# Shaping a minibinder against a hemerythrin domain protein

The target is a hemerythrin domain-containing protein from Pseudomonadota: MPNRVQWEPSFSVGHAILDDQHQHILALCNVLADHCASNDGAGDDAKFQETFDQLMAFAREHFAAEEALLVDCAYPEIEDSRHEYEEFSYLAAEIVTPENFDKLELQRFLALWWVGHILGAAKQQGPYLTA

The starting design is an 84-residue minibinder: MSELLRSKYEQILRAVREEAPDASEEDFQLVARRLKQVFDDNPGPPTYKVMFKIMLVLYRVLPLTPQQAYRLRRRVRDILFGPN

Structure prediction before any mutation:
């Protein structure tokens, strides 16, 4: 089963721009779930790929915005934040093809990865951005 | 599996025990078998491809909260790309 994620107030990192971006990313993960139709017939590999490309492009913008904010506040663990981007960037560049990956497994991985990013790395950043 | 990769494999299994203490023994043994296969299929220095395959096994098999999942992937990254 796909892993749909409903936004919760506890996902807030205390920064309106980052919270809006995180909500958009989770919404894209839920749109990916719409196209994992192993139970609904053929599903749409092209729509899955299109949504995945949108997620990767928006994630790039998100990580650029995040890094700019973290540089401005001299966030002491900025290298850990850069590793978040590097890991996610690798998914876009090297791993995800329809031939190599079950869409359902990829969707579940992405949903868990992003909630983990929010509750882990991004929550750690929040106090520095609101100070 | 080389001695280097065996050490990383064993360290990852310890990290799984520590970060997912509520996982059933059956799930843990499935993780151990599948991670062994990942390392056996990918000799040589660890890459992000290997890290991703490891994390896919962990996220699929284990009942992780998002915070447990985040801590575990950070530990896997540090083990794979750090010193032995």
């Amino acid at each position: 089963m796909p892993n749909r994620v409903q936004w919760e107030p506890s996902f807030s990192v205390g920064h309106a721009i980052l919270d809006d971006q995180h909500q958009h990313i989770l919404a894209l993960c839920n749109v990916l779930a719409d196209h994992c139709a192993s139970n609904d017939g053929a599903g749409d590999d092209a729509k899955f790929q299109e949504t995945f490309d949108q997620l990767m492009a928006f994630a790039r913008e998100h990580f650029a915005a995040e890094e700019a904010l973290l540089v401005d506040c001299a966030y002491p663990e900025i290298e850990d934040s850069r590793h978040e981007y590097e890991e996610f960037s690798y998914l876009a560049a090297e791993i995800v093809t329809p031939e190599n990956f079950d869409k359902l497994e990829l969707q579940r991985f992405l949903a868990l990865w992003w909630v983990g990013h929010i509750l882990g790395a991004a929550k750690q950043q929040g106090p520095y951005l609101t100070a | 599996m080389s001695e280097l990769l065996r050490s990383k494999y064993e360290q990852i299994l310890r990290a799984v025990r520590e970060e997912a203490p509520d996982a059933s023994e059956e799930d843990f043994q499935l993780v151990a078998r599948r991670l062994k296969q990942v390392f056996d299929d990918n000799p040589g220095p660890p890459t992000y491809k290997v890290m991703f395959k490891i994390m896919l096994v962990l996220y699929r098999v284990l009942p992780l909260t998002p915070q447990q999942a985040y801590r575990l992937r950070r530990r896997v990254r540090d083990i794979l790309f750090g010193p032995n």

The site is largely helical. It includes an acidic patch (Asp80, Glu84, Glu86, Glu87), a hydrophobic surface (Tyr90, Leu91, Ile95, Phe109, Leu112) and a run of small residues (Gly116, Gly120, Ala121). The binder meets it with helices 3 and 4. All structures and binding changes here are computed from predicted interfaces, not measured.

## 1. Y70F

What happens when the binder's Tyr70, which lies on helix 4 against the target's Gly116, Gly120 and Ala121, loses its hydroxyl?

The mutant is about as likely to bind, by the model, and the starting design stays. Phenylalanine covers the same residues, suggesting that the hydroxyl adds little here.

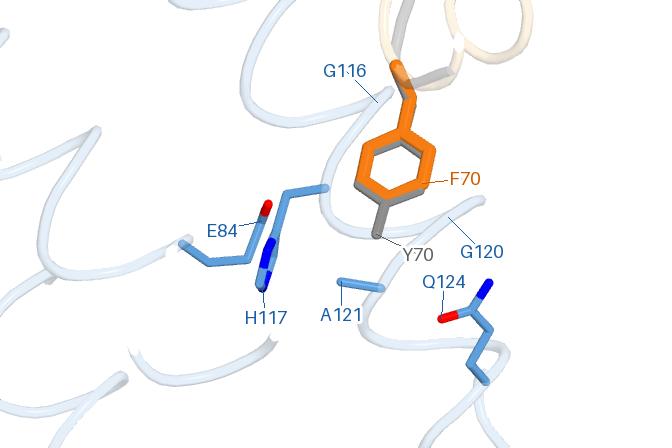
Y70F near the target's Gly116, Gly120 and Ala121, with the old side chain gray, the new one orange and target residues blue. Here and below, any dashes link polar atoms that lie close in one sampled model; the description keeps to bonds found in a majority of the models.

## 2. F52Y + Y70A

The binder's Phe52, on helix 3, rests on the target's Leu91, Ile95 and Phe109. What if it gains a hydroxyl while Tyr70 gives up its ring?

The model finds this mutant less likely to bind. Tyr52 trades Leu91 for Phe101, and Ala70 reaches only Gly116. The uncovered patch around Gly120 may be costly, though either swap could be responsible.

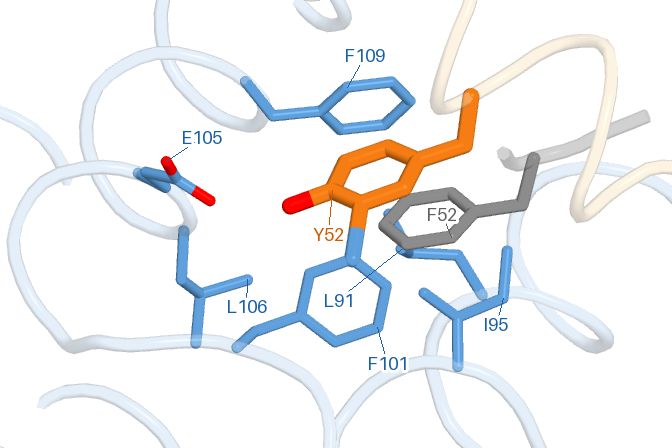
F52Y among the target's Leu91, Ile95, Phe101 and Phe109.

## 3. P66L + R73Y

On binder helix 4, Pro66 touches the target's Leu112 and Val115, while Arg73 forms salt bridges with Glu84 and Glu87 and leans on Trp113. How do leucine and tyrosine fare in their places?

By the model, binding is far less likely, and no reliable arrangement of the complex emerges. Tyrosine cannot supply a positive charge for the glutamates, a plausible cause, but the proline swap may also contribute.

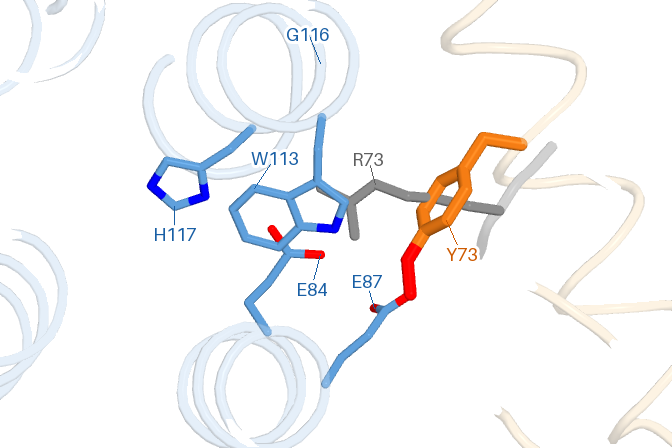
R73Y beside the target's Glu84, Glu87 and Trp113.

## 4. F52Y + Y59E

The binder's Tyr59, on helix 3, lies against the target's Phe109 and Leu112. What does glutamate do there, paired with tyrosine at the Phe52 contact?

This pair is less likely to bind, by the model. Tyr52 keeps the hydrophobic partners of Phe52 and adds hydrogen bonds to the backbone of the target's Glu105 and Leu106, but Glu59 loses Phe109. A charge probably suits this oily surface poorly, although F52Y is not cleared of blame.

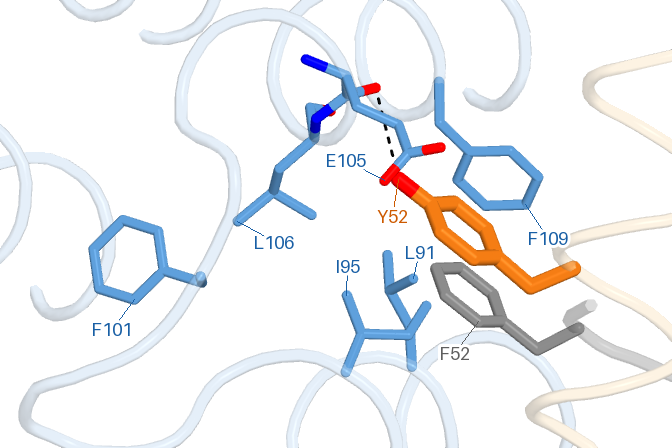
F52Y with the target's Leu91, Ile95, Glu105, Leu106 and Phe109.

## 5. R74L

The binder's Arg74, on helix 4, makes a salt bridge with the target's Asp80. What follows if it becomes leucine?

Binding becomes less likely in the model. Leu74 only grazes Glu84, and the binder's Arg77 loses touch with the target's His83. A short, neutral side chain apparently has little to offer this acidic patch.

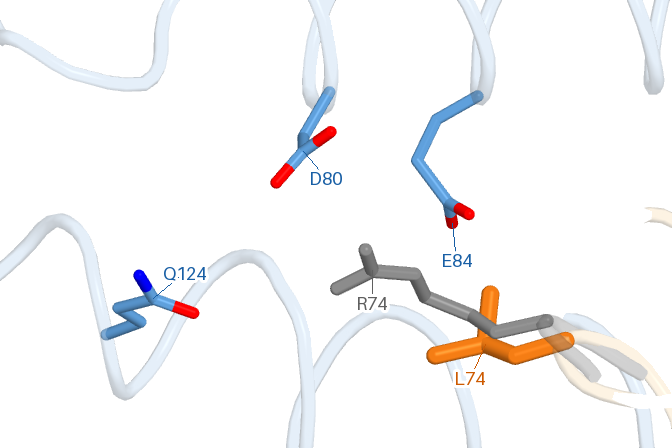
R74L near the target's Asp80 and Glu84.

## 6. Y70H

How does histidine compare with the binder's Tyr70 over the target's Gly116, Gly120 and Ala121?

The model rates the mutant less likely to bind. His70 touches Gly116 and hydrogen-bonds to its backbone but leaves Gly120 and Ala121. Glycines expose flat backbone, which a larger, less polar ring probably covers better.

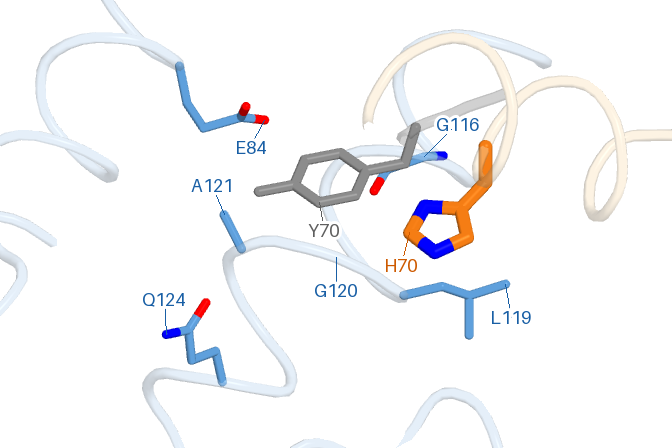
Y70H beside the target's Gly116, Gly120 and Ala121.

## 7. Y70R

What does arginine do in place of the binder's Tyr70, on that same glycine-rich surface?

It leaves the design less likely to bind, by the model. Arg70 gains a salt bridge with the target's Glu84 but loses Ala121. The whole binder shifts, pulling its Phe52 off the target's Phe109 and its Ala69 off Leu112. The new charge pairing seems not to repay the lost packing.

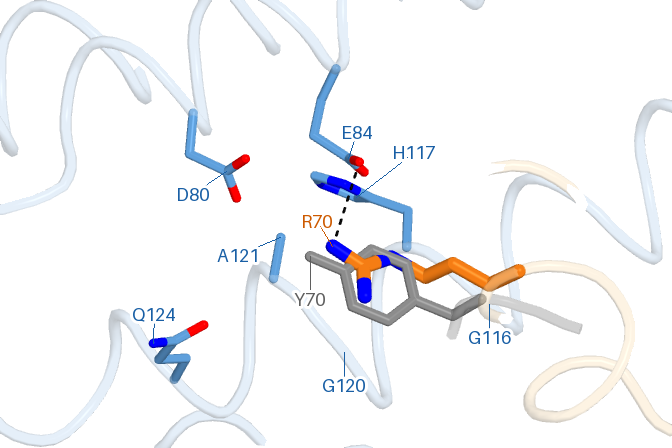
R70 in the Y70R swap, near the target's Glu84, Gly116 and Gly120.

## 8. R73L

The binder's Arg73 pairs with the target's Glu84 and Glu87 and rests on Trp113. What happens with leucine as the only swap?

The mutant is far less likely to bind, and the model cannot place it with confidence. Leucine could in principle pack against tryptophan, but it cannot pair with the acids, so those salt bridges look central.

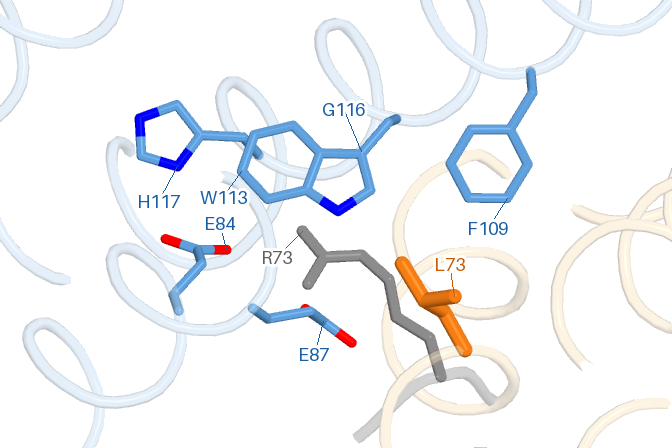
R73L facing the target's Glu84, Glu87 and Trp113.

## 9. Q67L + R73L

The binder's Gln67, on helix 4, touches the target's Leu119. How does leucine there combine with leucine in place of the salt-bridging Arg73?

Again the model makes binding far less likely and finds no dependable pose. R73L does this alone, so we learn only that Q67L fails to rescue it.

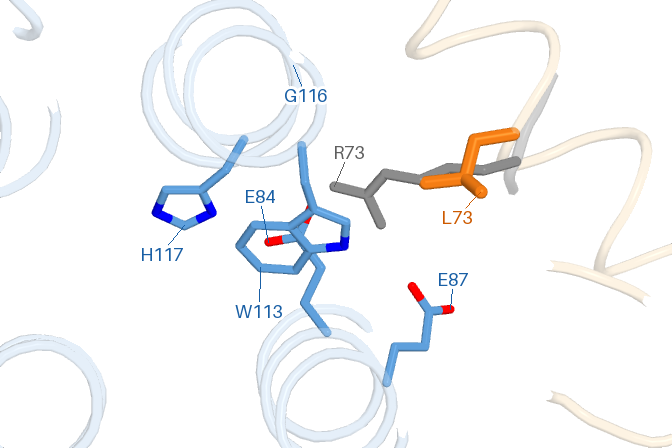
R73L with the target's Glu84, Glu87 and Trp113 nearby.

## 10. F39L + P63Q

Neither the binder's Phe39, on helix 2, nor its Pro63, in a loop, makes steady contact with the target. What comes of swapping both?

This mutant is more likely to bind, by the model, and becomes the best design so far. The new residues also stay clear of the target. The binder's Arg77 gains a hydrogen bond to the target's His83 but loses its salt bridge with Glu84. These contacts do not explain the gain, which may come from the binder's own fold.

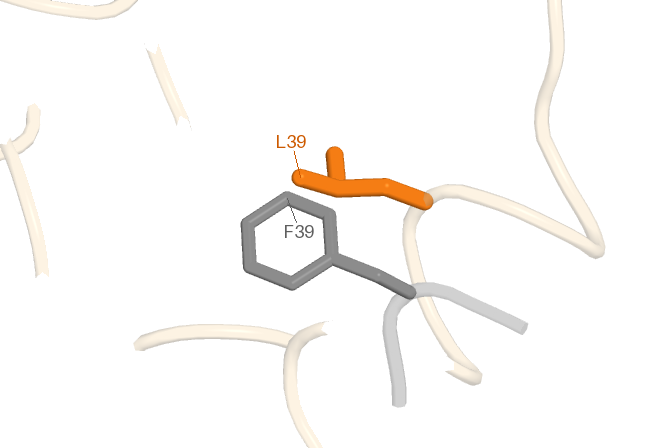
F39L, with no target residue close enough to be drawn.

## 11. L56Y + R60K + A69L + R73K

On binder helix 3, Leu56 touches the target's Phe101, and Arg60 bonds to Glu105 and the backbone of Asn100. On helix 4, Ala69 meets Leu112, and Arg73 pairs with Glu84 and Glu87. What if both arginines become lysine and the other two residues grow?

By the model, the result is less likely to bind than the best design so far. Tyr56 and Leu69 keep their partners, and both lysines keep the salt bridges, though Lys60 loses the backbone hydrogen bond. No single swap can be blamed. The pose survives with Lys73, consistent with a need for positive charge there.

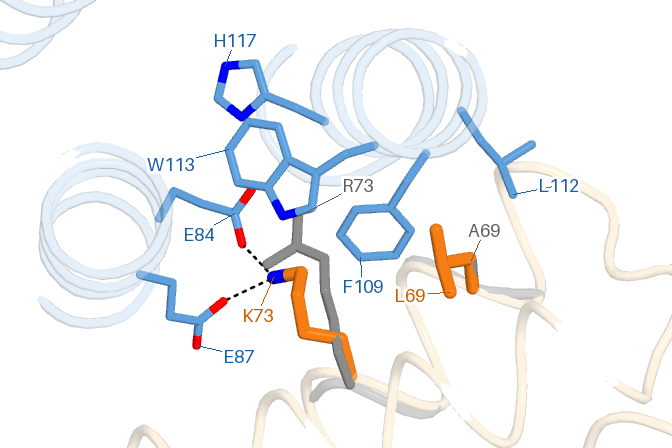
R73K and A69L near the target's Glu84, Glu87, Leu112 and Trp113.

## 12. F52L + Y59D + L64I + Q67K

In the best design so far, Phe52 touches the target's Glu87, Tyr90, Leu91 and Ile95, and Tyr59 covers Phe109 and Leu112. The binder's loop residue Leu64 brushes Leu112, and its Gln67 meets Leu119. What do these swaps do together?

The model judges the mutant far less likely to bind. Leu52 leaves Glu87 and Tyr90 for Phe101 and Phe109. Asp59 gains a salt bridge with the target's Arg108 but loses Phe109. Ile64 makes no steady contact, and Lys67 keeps Leu119. Removing both aromatic rings from the hydrophobic surface is a likely cause, though neither swap is isolated.

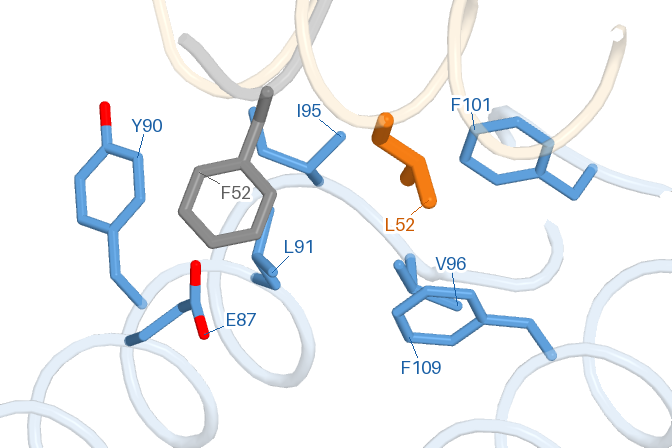
F52L among the target's Tyr90, Leu91, Ile95 and Phe109.

## 13. T65L

The binder's Thr65, in the loop before helix 4, only skims the target's Leu112. What does leucine change?

Binding is more likely, by the model, so T65L joins F39L + P63Q in the best design so far. Leu65 still only skims Leu112, while the binder's Phe52 gains contact with the target's Glu94. The effect may be indirect, as the local contacts do not account for it.

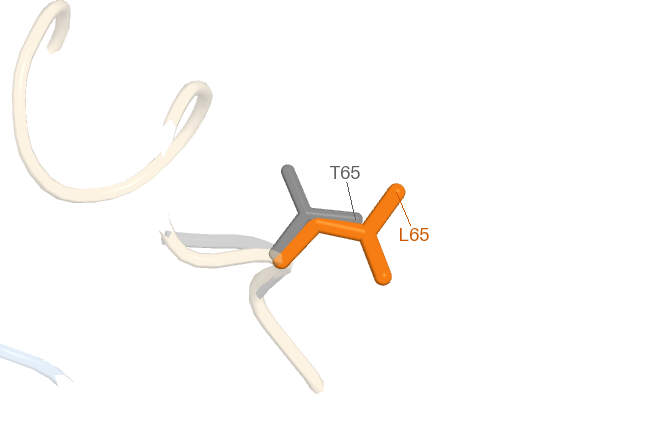
T65L, with no target residue near enough to be shown.

## 14. E25D + Y48H + K49P + M51A

Early in binder helix 3, Tyr48 hydrogen-bonds to the target's Glu86 and touches Glu87 and Tyr90. Lys49 packs against Tyr90 with a backbone hydrogen bond, and Met51 rests on Glu87. What happens when these change along with Glu25, on helix 2, which has no steady target contact?

The model finds this mutant more likely to bind, and all four swaps carry forward. His48 only brushes His83 and Glu86, Pro49 sits against Tyr90, and Asp25 and Ala51 make no steady contact. The binder shifts, moving Phe52 off the target's Leu91 and Glu94 and onto His83, Glu86 and Glu87. Smaller side chains at 48 and 51 may make room for this, but the credit belongs to the group.

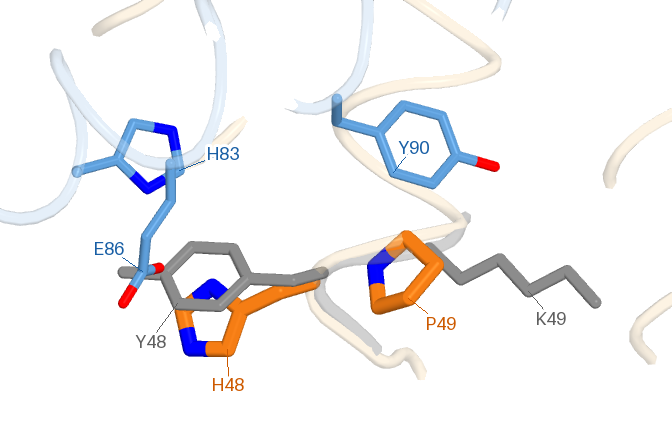
Y48H and K49P near the target's His83, Glu86 and Tyr90, with the old binder laid onto the new pose.

## 15. P49K

The binder's Pro49 now rests on the target's Tyr90. What if it returns to lysine?

The mutant is far less likely to bind, by the model. Lys49 regains the backbone hydrogen bond to Tyr90, and Phe52 slides back to Leu91 and Glu94. Proline, often well suited to a helix's first turn, probably supports the new seating. Earlier designs tolerate lysine, so this preference may depend on the neighboring swaps.

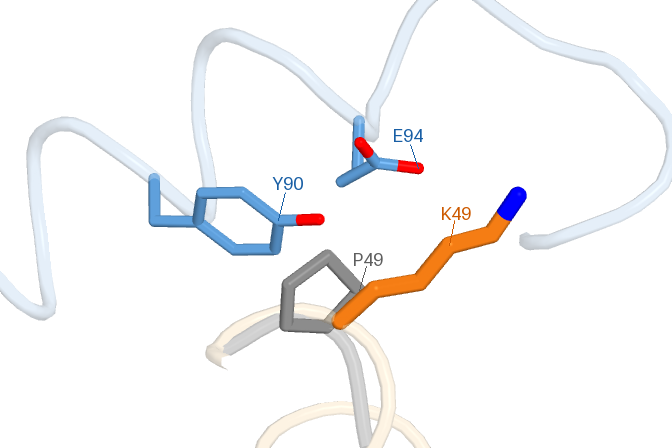
P49K beside the target's Tyr90 and Glu94, with the old binder laid onto the new pose.

## 16. K53W + R73Q

On binder helix 3, Lys53 touches the target's Tyr90, while Arg73 still pairs with Glu84 and Glu87. How do tryptophan and glutamine compare?

The model makes binding far less likely and settles on no convincing pose. Glutamine is polar but uncharged, so this fits the other neutral swaps at 73, although Trp53 may share the blame.

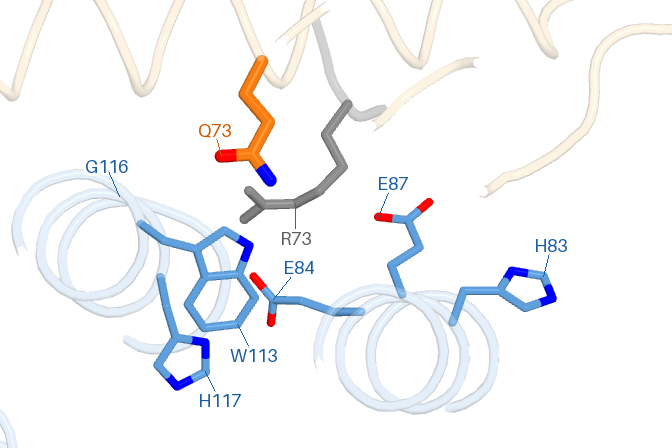
R73Q near the target's Glu84, Glu87 and Trp113.

## What this target wants

The best design overall is mutant 14, carrying E25D + F39L + Y48H + K49P + M51A + P63Q + T65L. By the model, it is far more likely to bind than the start, and its interface is confidently predicted.

Its sequence is: MSELLRSKYEQILRAVREEAPDASDEDFQLVARRLKQVLDDNPGPPTHPVAFKIMLVLYRVLQLLPQQAYRLRRRVRDILFGPN

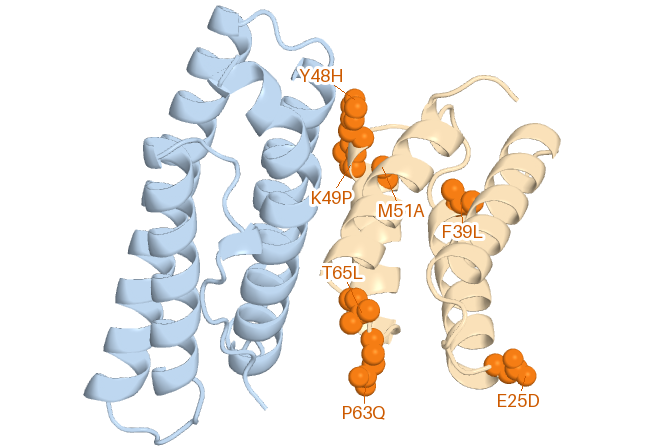
The final complex, with the target pale blue, the binder pale orange and side chains that differ from the start as orange spheres.

The predictions favor positive charge on binder helix 4, facing the target's acids. Arg73 pairs with Glu84 and Glu87, while Arg74 and Arg77 pair with Asp80. On helix 3, Arg60 meets Glu105.

They also favor aromatic rings. Tyrosine or phenylalanine at binder position 70 covers the target's Gly116, Gly120 and Ala121. Tyr59 lies on Leu91, Phe109 and Leu112, and Phe52 on His83, Glu86, Glu87 and Tyr90, though swaps at 52 and 59 appear only in combinations. With His48 and Ala51 in place, proline is preferred to lysine at 49, against Tyr90.

The predictions argue against neutral residues at 73, leucine at 74, histidine or arginine at 70, and probably acids at 59. An added salt bridge or hydrogen bond is no guarantee of a gain when packing is lost, and swaps at the edge of the interface or beyond it are worth exploring.